Side-chain replacements in a nanobody against an archaeal PUA domain

The target is the PUA domain of the probable tRNA pseudouridine synthase B from Archaeoglobus fulgidus.

Target sequence: LPKIVIKDSAVDAICHGANLSVRGVAYVEKNVKKDSTVAIFTLKNELVAIGRALMDAEDIYRLKKGIAADIQRVMM

Starting binder, a 123-residue nanobody: QLQLQESGPGLVKPSETLSLTCTVSGGSIGSIVGFWGWIRQPPGKGLEWIGHIFSSGRAYYNPSLENRVTISVDTSKNQFSLKLSSVTAADTAVYYCARVAPGSVNGVPFDYRGQGTLVTVSS

Here is the predicted structure of the unmutated complex.
């Protein structure tokens, strides 16, 4: 799956069901496309969740506000 | 976790080209969306943005330096580089490679940065 890596500060919120904002993203792979299924990892490469991207990868990186992914399943 | 490390000569003669390489580990420049850039800090002065490059090859430079600077990326080596031509003593600084923080379109805040390397321009 295309990968999104999140900041340590975002992990707790994702684990409790919040959707992933762009501000919580540490880095994103180029192959993340809007509406694709994505795997969400910690900076330690631990799987946190499976989600659906709501933006293309470039928008996730460039935008200051917005929801990067809708969380479909919390794995952690 | 991403790690960045500068390498290159610490001493450059006036009028020559300063050439530095940044090696990225813990992630792939070719796979990760990012602007990969160079900053410097002259002795006793603040940080100055030099430029950055998107991994697709599009580069953006500080207008005060743009005639002398080239930033490039080599995805096969997971590296990006700085060349600064026609150097003078004013180019003596600690040089850092860095990734521009998400949402930071002007290139100053960084989320990952190297340790820095001093480059001295001297006869």
């Amino acid at each position: 799956l295309p990968k999104i890596v999140i900041k340590d500060s975002a992990v707790d919120a994702i684990c409790h069901g919040a959707n992933l904002s762009v501000r919580g993203v540490a880095y994103v792979e180029k192959n993340v496309k809007k509406d694709s299924t994505v795997a969400i990892f910690t900076l330690k490469n631990e799987l946190v969740a499976i989600g659906r991207a709501l933006m293309d990868a470039e928008d996730i990186y460039r935008l200051k506000k917005g929801i990067a992914a809708d969380i479909q399943r919390v794995m952690m | 976790q991403l790690q960045l490390q500068e390498s290159g000569p610490g001493l450059v003669k006036p009028s020559e080209t300063l050439s530095l390489t940044c090696t990225v580990s813990g992630g792939s420049i070719g796979s990760i969306v990012g602007f990969w850039g160079w900053i410097r800090q002259p002795p006793g002065k603040g940080l100055e943005w030099i430029g950055h490059i998107f991994s697709s090859g599009r580069a953006y430079y500080n207008p005060s330096l743009e005639n002398r600077v080239t930033i490039s990326v080599d995805t096969s080596k997971n590296q990006f580089s700085l060349k600064l031509s026609s150097v003078t003593a004013a180019d003596t600084a600690v040089y850092y490679c860095a990734r521009v923080a998400p949402g930071s379109v002007n290139g100053v805040p960084f989320d990952y940065r190297g340790q820095g390397t001093l480059v001295t321009v001297s006869s």

Numbering is sequential along each chain and follows no antibody scheme. The site on the target comprises a strand (Ala26 to Val28), the following loop with Lys30, and a helix bearing Ala57, Glu58 and Tyr61. The binder initially meets it mainly through the loops CDR1 and CDR3. All structures and binding changes here are computed, not measured. Each step makes a replacement in the baseline, the best design so far.

1. Valine 33 to phenylalanine alters a CDR1 residue that hydrogen-bonds backbone to backbone with target Val28 and nestles against Val28, Lys30, Ala57 and Tyr61. The variant is predicted to show weaker binding than the baseline, so valine stays. No reliable pose emerges, but the ring may be too bulky for the space between strand and helix.

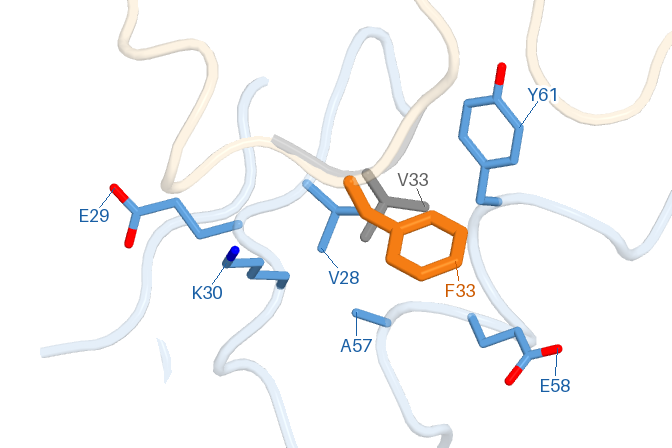
Valine 33 to phenylalanine, with the old side chain gray, the new one orange, and target residues including Val28, Lys30, Ala57 and Tyr61 blue. These views use one predicted model apiece and draw its polar contacts as dashes; some don't hold up in repeat predictions, and the text doesn't count them.

2. Arginine 99 to methionine, in CDR3, removes a hydrogen bond to the backbone of target Ala26. The modelled complex shows essentially unchanged binding, and arginine remains. Methionine's placement is uncertain, though the tie suggests that the bond is dispensable.

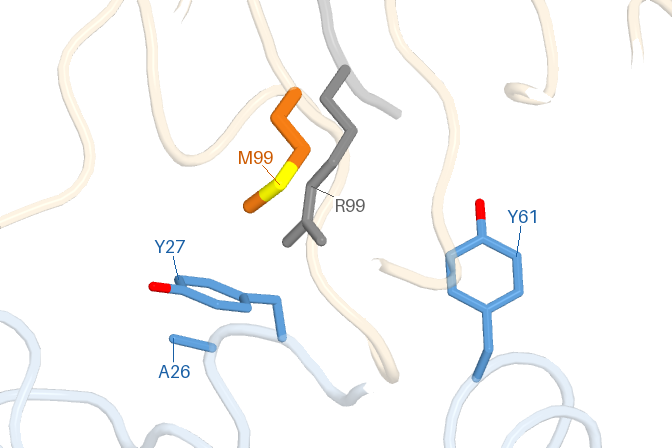
Arginine 99 to methionine, with target Ala26, Tyr27 and Tyr61.

3. Phenylalanine 54 to tyrosine adds a hydroxyl to a CDR2 ring with no consistent target contact. This binder is predicted to bind more tightly and becomes the baseline. Tyr54 hydrogen-bonds to target Glu58, and pairing a hydroxyl donor with that carboxylate probably explains the gain.

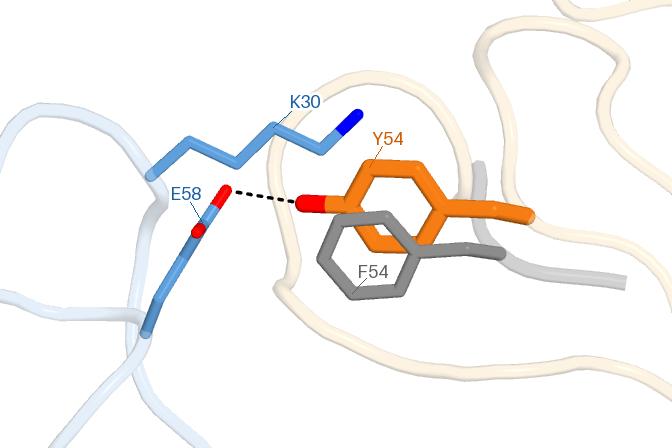
Phenylalanine 54 to tyrosine, with target Lys30 and Glu58.

4. Glycine 30 to glutamine adds a side chain where the CDR1 backbone hydrogen-bonds to target Lys30. The replacement has a neutral influence on predicted binding and is dropped. That bond, which needs no side chain, persists. Binder Gln1 and Tyr54 gain contact with target Leu43 and Lys30, respectively, perhaps offsetting a lost backbone bond from binder Phe35 to target Tyr61.

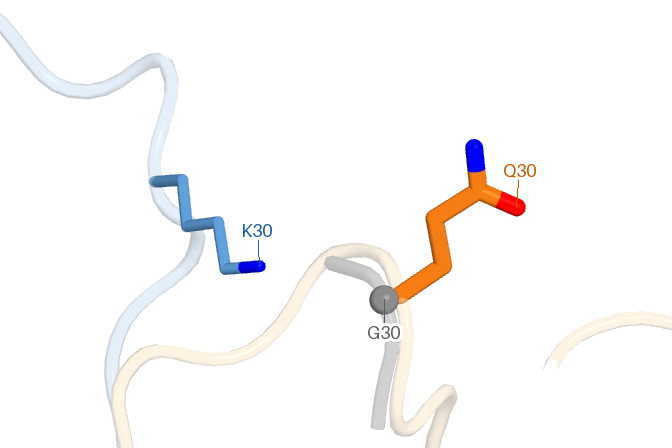
Glycine 30 to glutamine, with target Lys30.

5. Valine 33 to aspartate puts a negative charge where valine touches target Val28, Lys30, Ala57 and Tyr61. If you make this replacement, predicted binding goes down sharply, so the baseline stands. The binder cannot be placed with confidence; stripping water from a carboxylate in this largely nonpolar niche is probably costly.

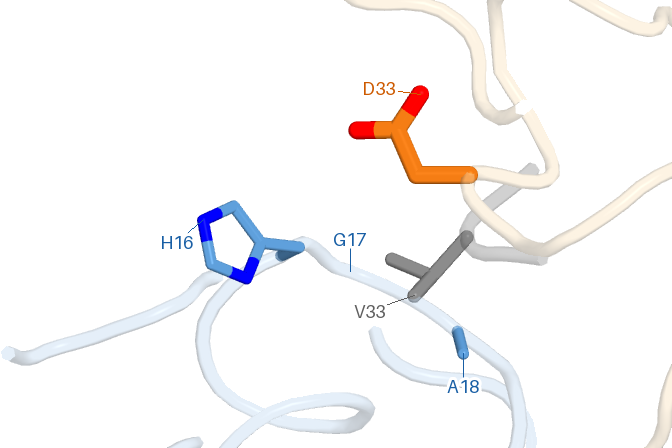
Valine 33 to aspartate, with the old binder overlaid on the new pose and target His16, Gly17 and Ala18 drawn.

6. Alanine 59 to serine changes a CDR2 residue with no regular partner on the target. The modelled interface is plausibly as stable as before, and alanine stays. Serine finds no partner either. Binder Tyr54 trades its hydrogen bond to target Glu58 for packing, and binder Tyr112 leaves target Tyr27, with little apparent effect.

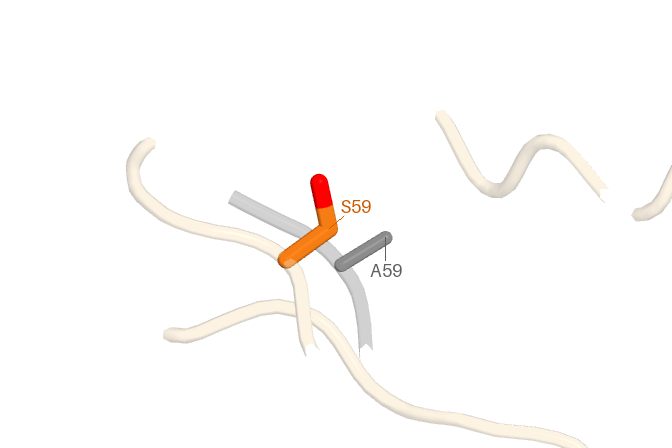
Alanine 59 to serine, with no target residue near enough to draw.

7. Serine 55 to glutamine lengthens a CDR2 residue that hydrogen-bonds to target Lys30 in the baseline. The variant is expected to bind on par with the baseline and is set aside. Glutamine only grazes Lys30, suggesting that the bond is worth little, as is common where water competes.

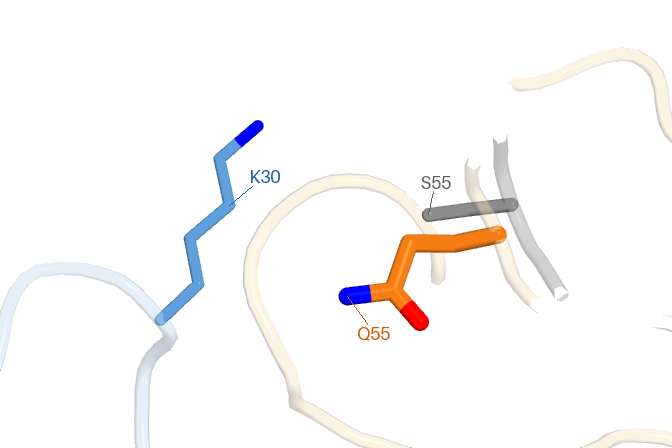
Serine 55 to glutamine, with target Lys30.

8. Valine 100 to leucine enlarges a CDR3 residue whose backbone hydrogen-bonds to target Tyr61. The complex shows about the same computed binding, so valine remains. The backbone bond survives, which may explain the tolerance. Elsewhere, binder Val105 reaches target Lys64, while binder Tyr54 loses its bond to target Glu58.

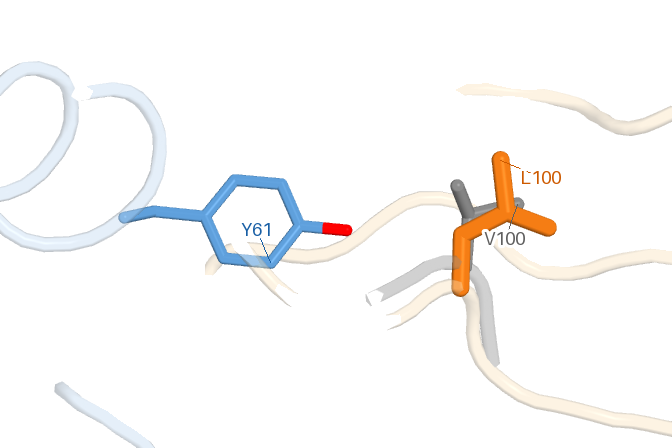
Valine 100 to leucine, with target Tyr61.

9. Glycine 34 to isoleucine adds a branched side chain where CDR1 just brushes target Tyr61. This binder is expected to bind far less tightly and is discarded. Its pose is unresolved, so contacts offer no explanation; the loop may need glycine's smallness or backbone freedom.

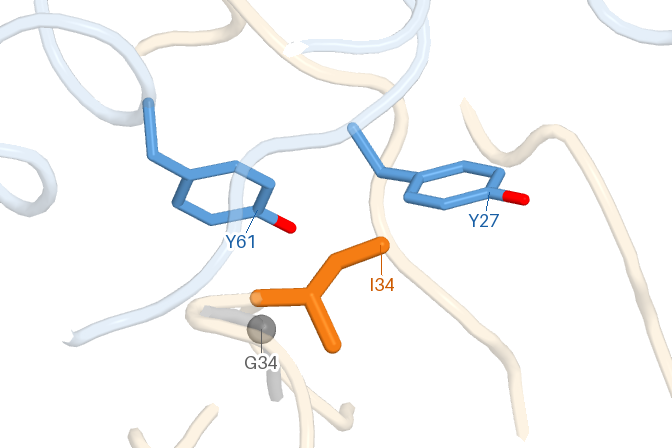
Glycine 34 to isoleucine, with target Tyr27 and Tyr61.

10. Valine 33 to arginine brings a long, positive side chain to the niche lined by target Val28, Lys30, Ala57 and Tyr61. The replacement strongly disfavors predicted binding, and valine is kept. No dependable pose results. Taken with phenylalanine and aspartate, this suggests that the niche needs something both compact and nonpolar.

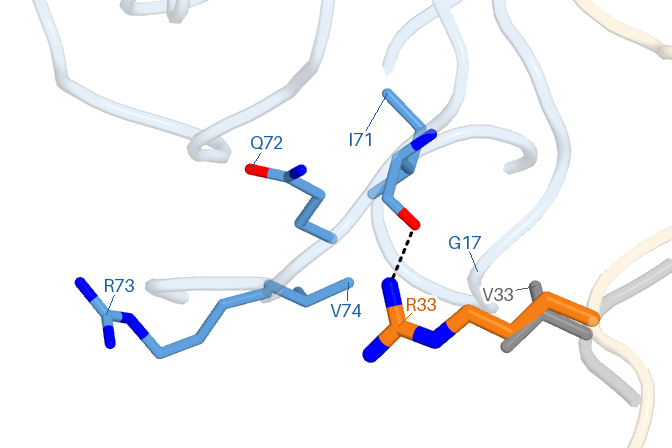
Valine 33 to arginine, with the old binder overlaid on the new pose and target Gly17 and Ile71 to Val74 drawn.

11. Proline 102 to tyrosine changes a CDR3 residue resting against target Tyr61. With this replacement, computed binding goes down, so proline stays. The new arrangement is uncertain, but proline's rigid ring may hold the loop in a shape that fits Tyr61.

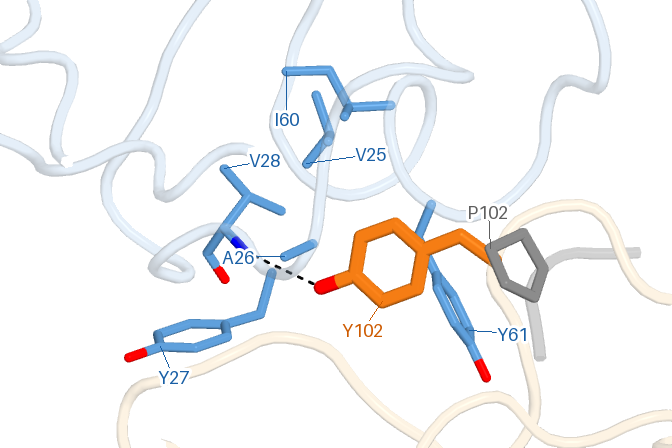
Proline 102 to tyrosine, with target Val25 to Val28, Ile60 and Tyr61.

12. Isoleucine 29 to glutamine introduces polarity at a CDR1 position in only faint contact with target Lys30. The modelled interface is plausibly much less stable, and the baseline holds. No trustworthy pose is available. Isoleucine may support the loop from within, a role that target contacts would not reveal.

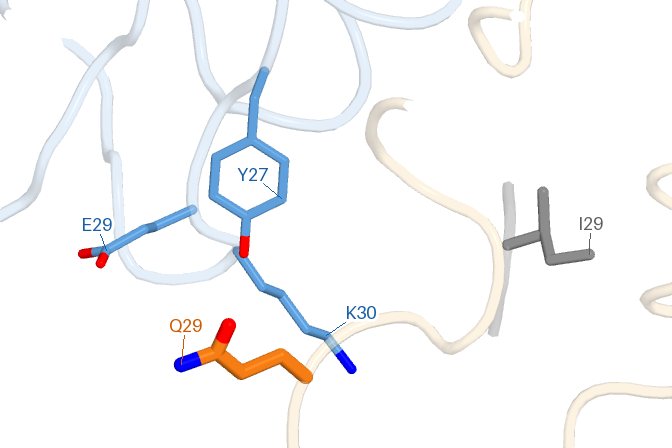
Isoleucine 29 to glutamine, with the old binder overlaid on the new pose and target Tyr27, Glu29 and Lys30 drawn.

13. Arginine 99 to tyrosine replaces the side chain bonded to the backbone of target Ala26. The variant is predicted to bind much more strongly, and it becomes the baseline. Tyr99 lies against target Tyr27, while binder Pro102 gains target Val25 and Ala26, and binder Tyr112 gains target Leu43. Since methionine makes no difference, the benefit likely comes from the aromatic ring more than from removing a charge.

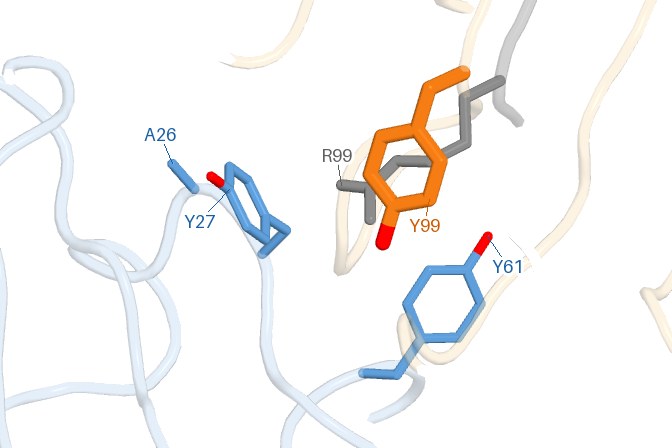
Arginine 99 to tyrosine, with target Ala26, Tyr27 and Tyr61.

14. Glycine 30 to isoleucine places a hydrophobic group at the residue whose backbone bonds to target Lys30. Its predicted influence on binding is neutral, so glycine stays. As with glutamine, the bond persists, suggesting that the side chain matters little. Binder Gln1 gains a hydrogen bond to target Asn45, while binder Phe35 and Pro102 lose target Tyr61 and Val25, respectively.

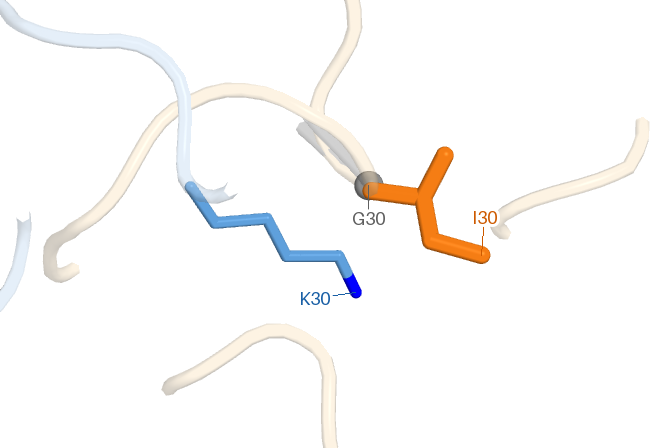
Glycine 30 to isoleucine, with target Lys30.

15. Isoleucine 32 to leucine moves the branch point of a CDR1 side chain lying against target Tyr27. If you make this replacement, predicted binding falls steeply, so isoleucine is retained. Leucine still touches Tyr27, but binder Pro102 shifts from target Val25 to Tyr27, and binder Tyr112 loses target Leu43. Altered shape may disturb the packing, though the contacts hardly explain so large a loss.

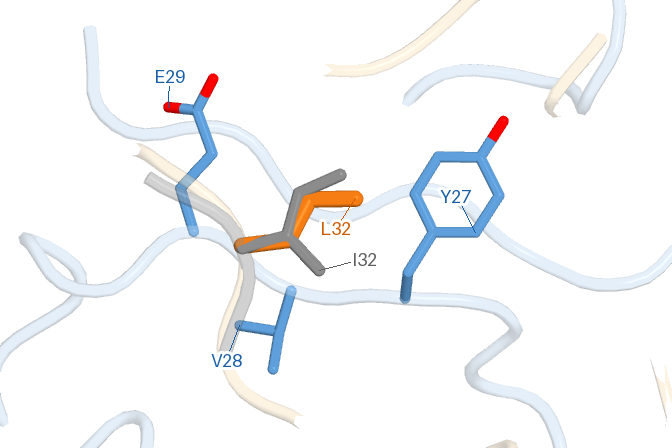
Isoleucine 32 to leucine, with target Tyr27, Val28 and Glu29.

16. Tyrosine 99 to valine swaps the ring against target Tyr27 for a small branched group. The computed interface is plausibly far less stable, and tyrosine stays. Valine still reaches Tyr27, but despite new contacts elsewhere, binder Phe35, Val100 and Gly103 lose their backbone bonds to target Tyr61. The shorter side chain may force the loops to settle differently.

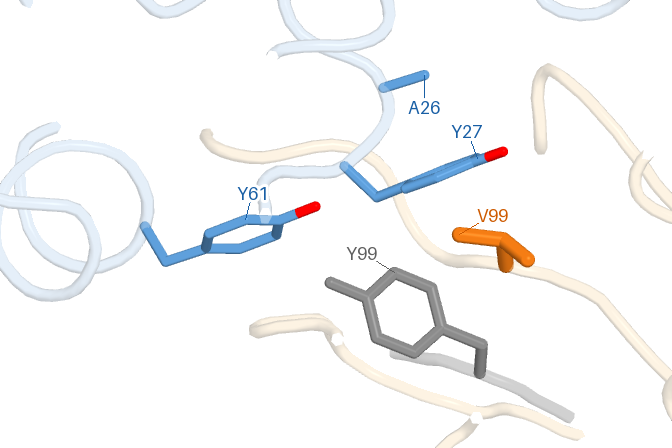
Tyrosine 99 to valine, with target Ala26, Tyr27 and Tyr61.

17. Serine 31 to glutamine extends a CDR1 residue that pairs backbone to backbone with target Lys30. With this replacement, predicted binding goes up slightly, and the variant becomes the baseline. Gln31 keeps that bond and leans on target Glu29. The gain may be small because binder Val33 loses target Ala57 and binder Gly103 loses its backbone bond to target Tyr61.

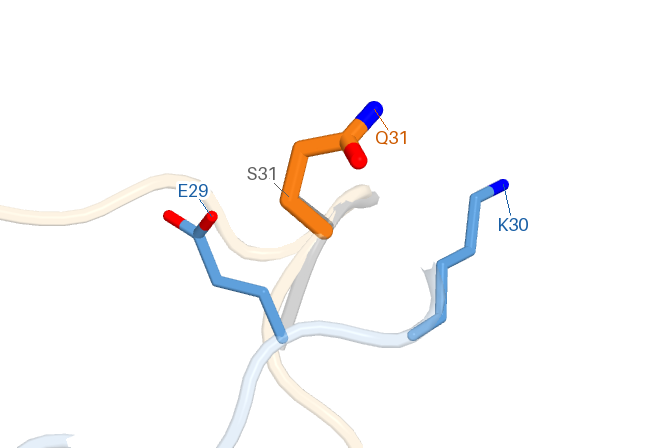
Serine 31 to glutamine, with target Glu29 and Lys30.

The best design combines phenylalanine 54 to tyrosine, arginine 99 to tyrosine and serine 31 to glutamine. It is predicted to bind far better than the starting nanobody, with moderate confidence in the modelled interface.

Final sequence: QLQLQESGPGLVKPSETLSLTCTVSGGSIGQIVGFWGWIRQPPGKGLEWIGHIYSSGRAYYNPSLENRVTISVDTSKNQFSLKLSSVTAADTAVYYCAYVAPGSVNGVPFDYRGQGTLVTVSS

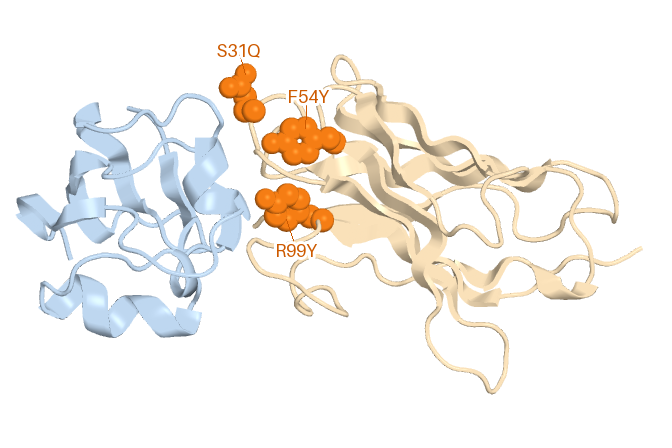
The final complex, with the target pale blue, the binder pale orange and the side chains that differ from the start as orange spheres.

The predictions favor a binder that packs around target Tyr27 and Tyr61 while its CDR1 backbone hydrogen-bonds to target Val28 and Lys30. Against Tyr27, they favor an aromatic tyrosine at binder position 99 and isoleucine at 32. Beside Tyr61, they favor a compact, nonpolar valine at 33 and proline at 102. A tyrosine hydroxyl at 54 suits target Glu58, and glutamine at 31 adds a little against target Glu29.

The replacements tried at binder positions 30, 55, 59 and 100 leave predicted binding about the same. The changes to avoid are charge or bulk at 33, valine at 99, tyrosine at 102 and even the conservative leucine at 32. The predictions also favor keeping binder Ile29 and Gly34, which scarcely meet the target but may shape the loop that does.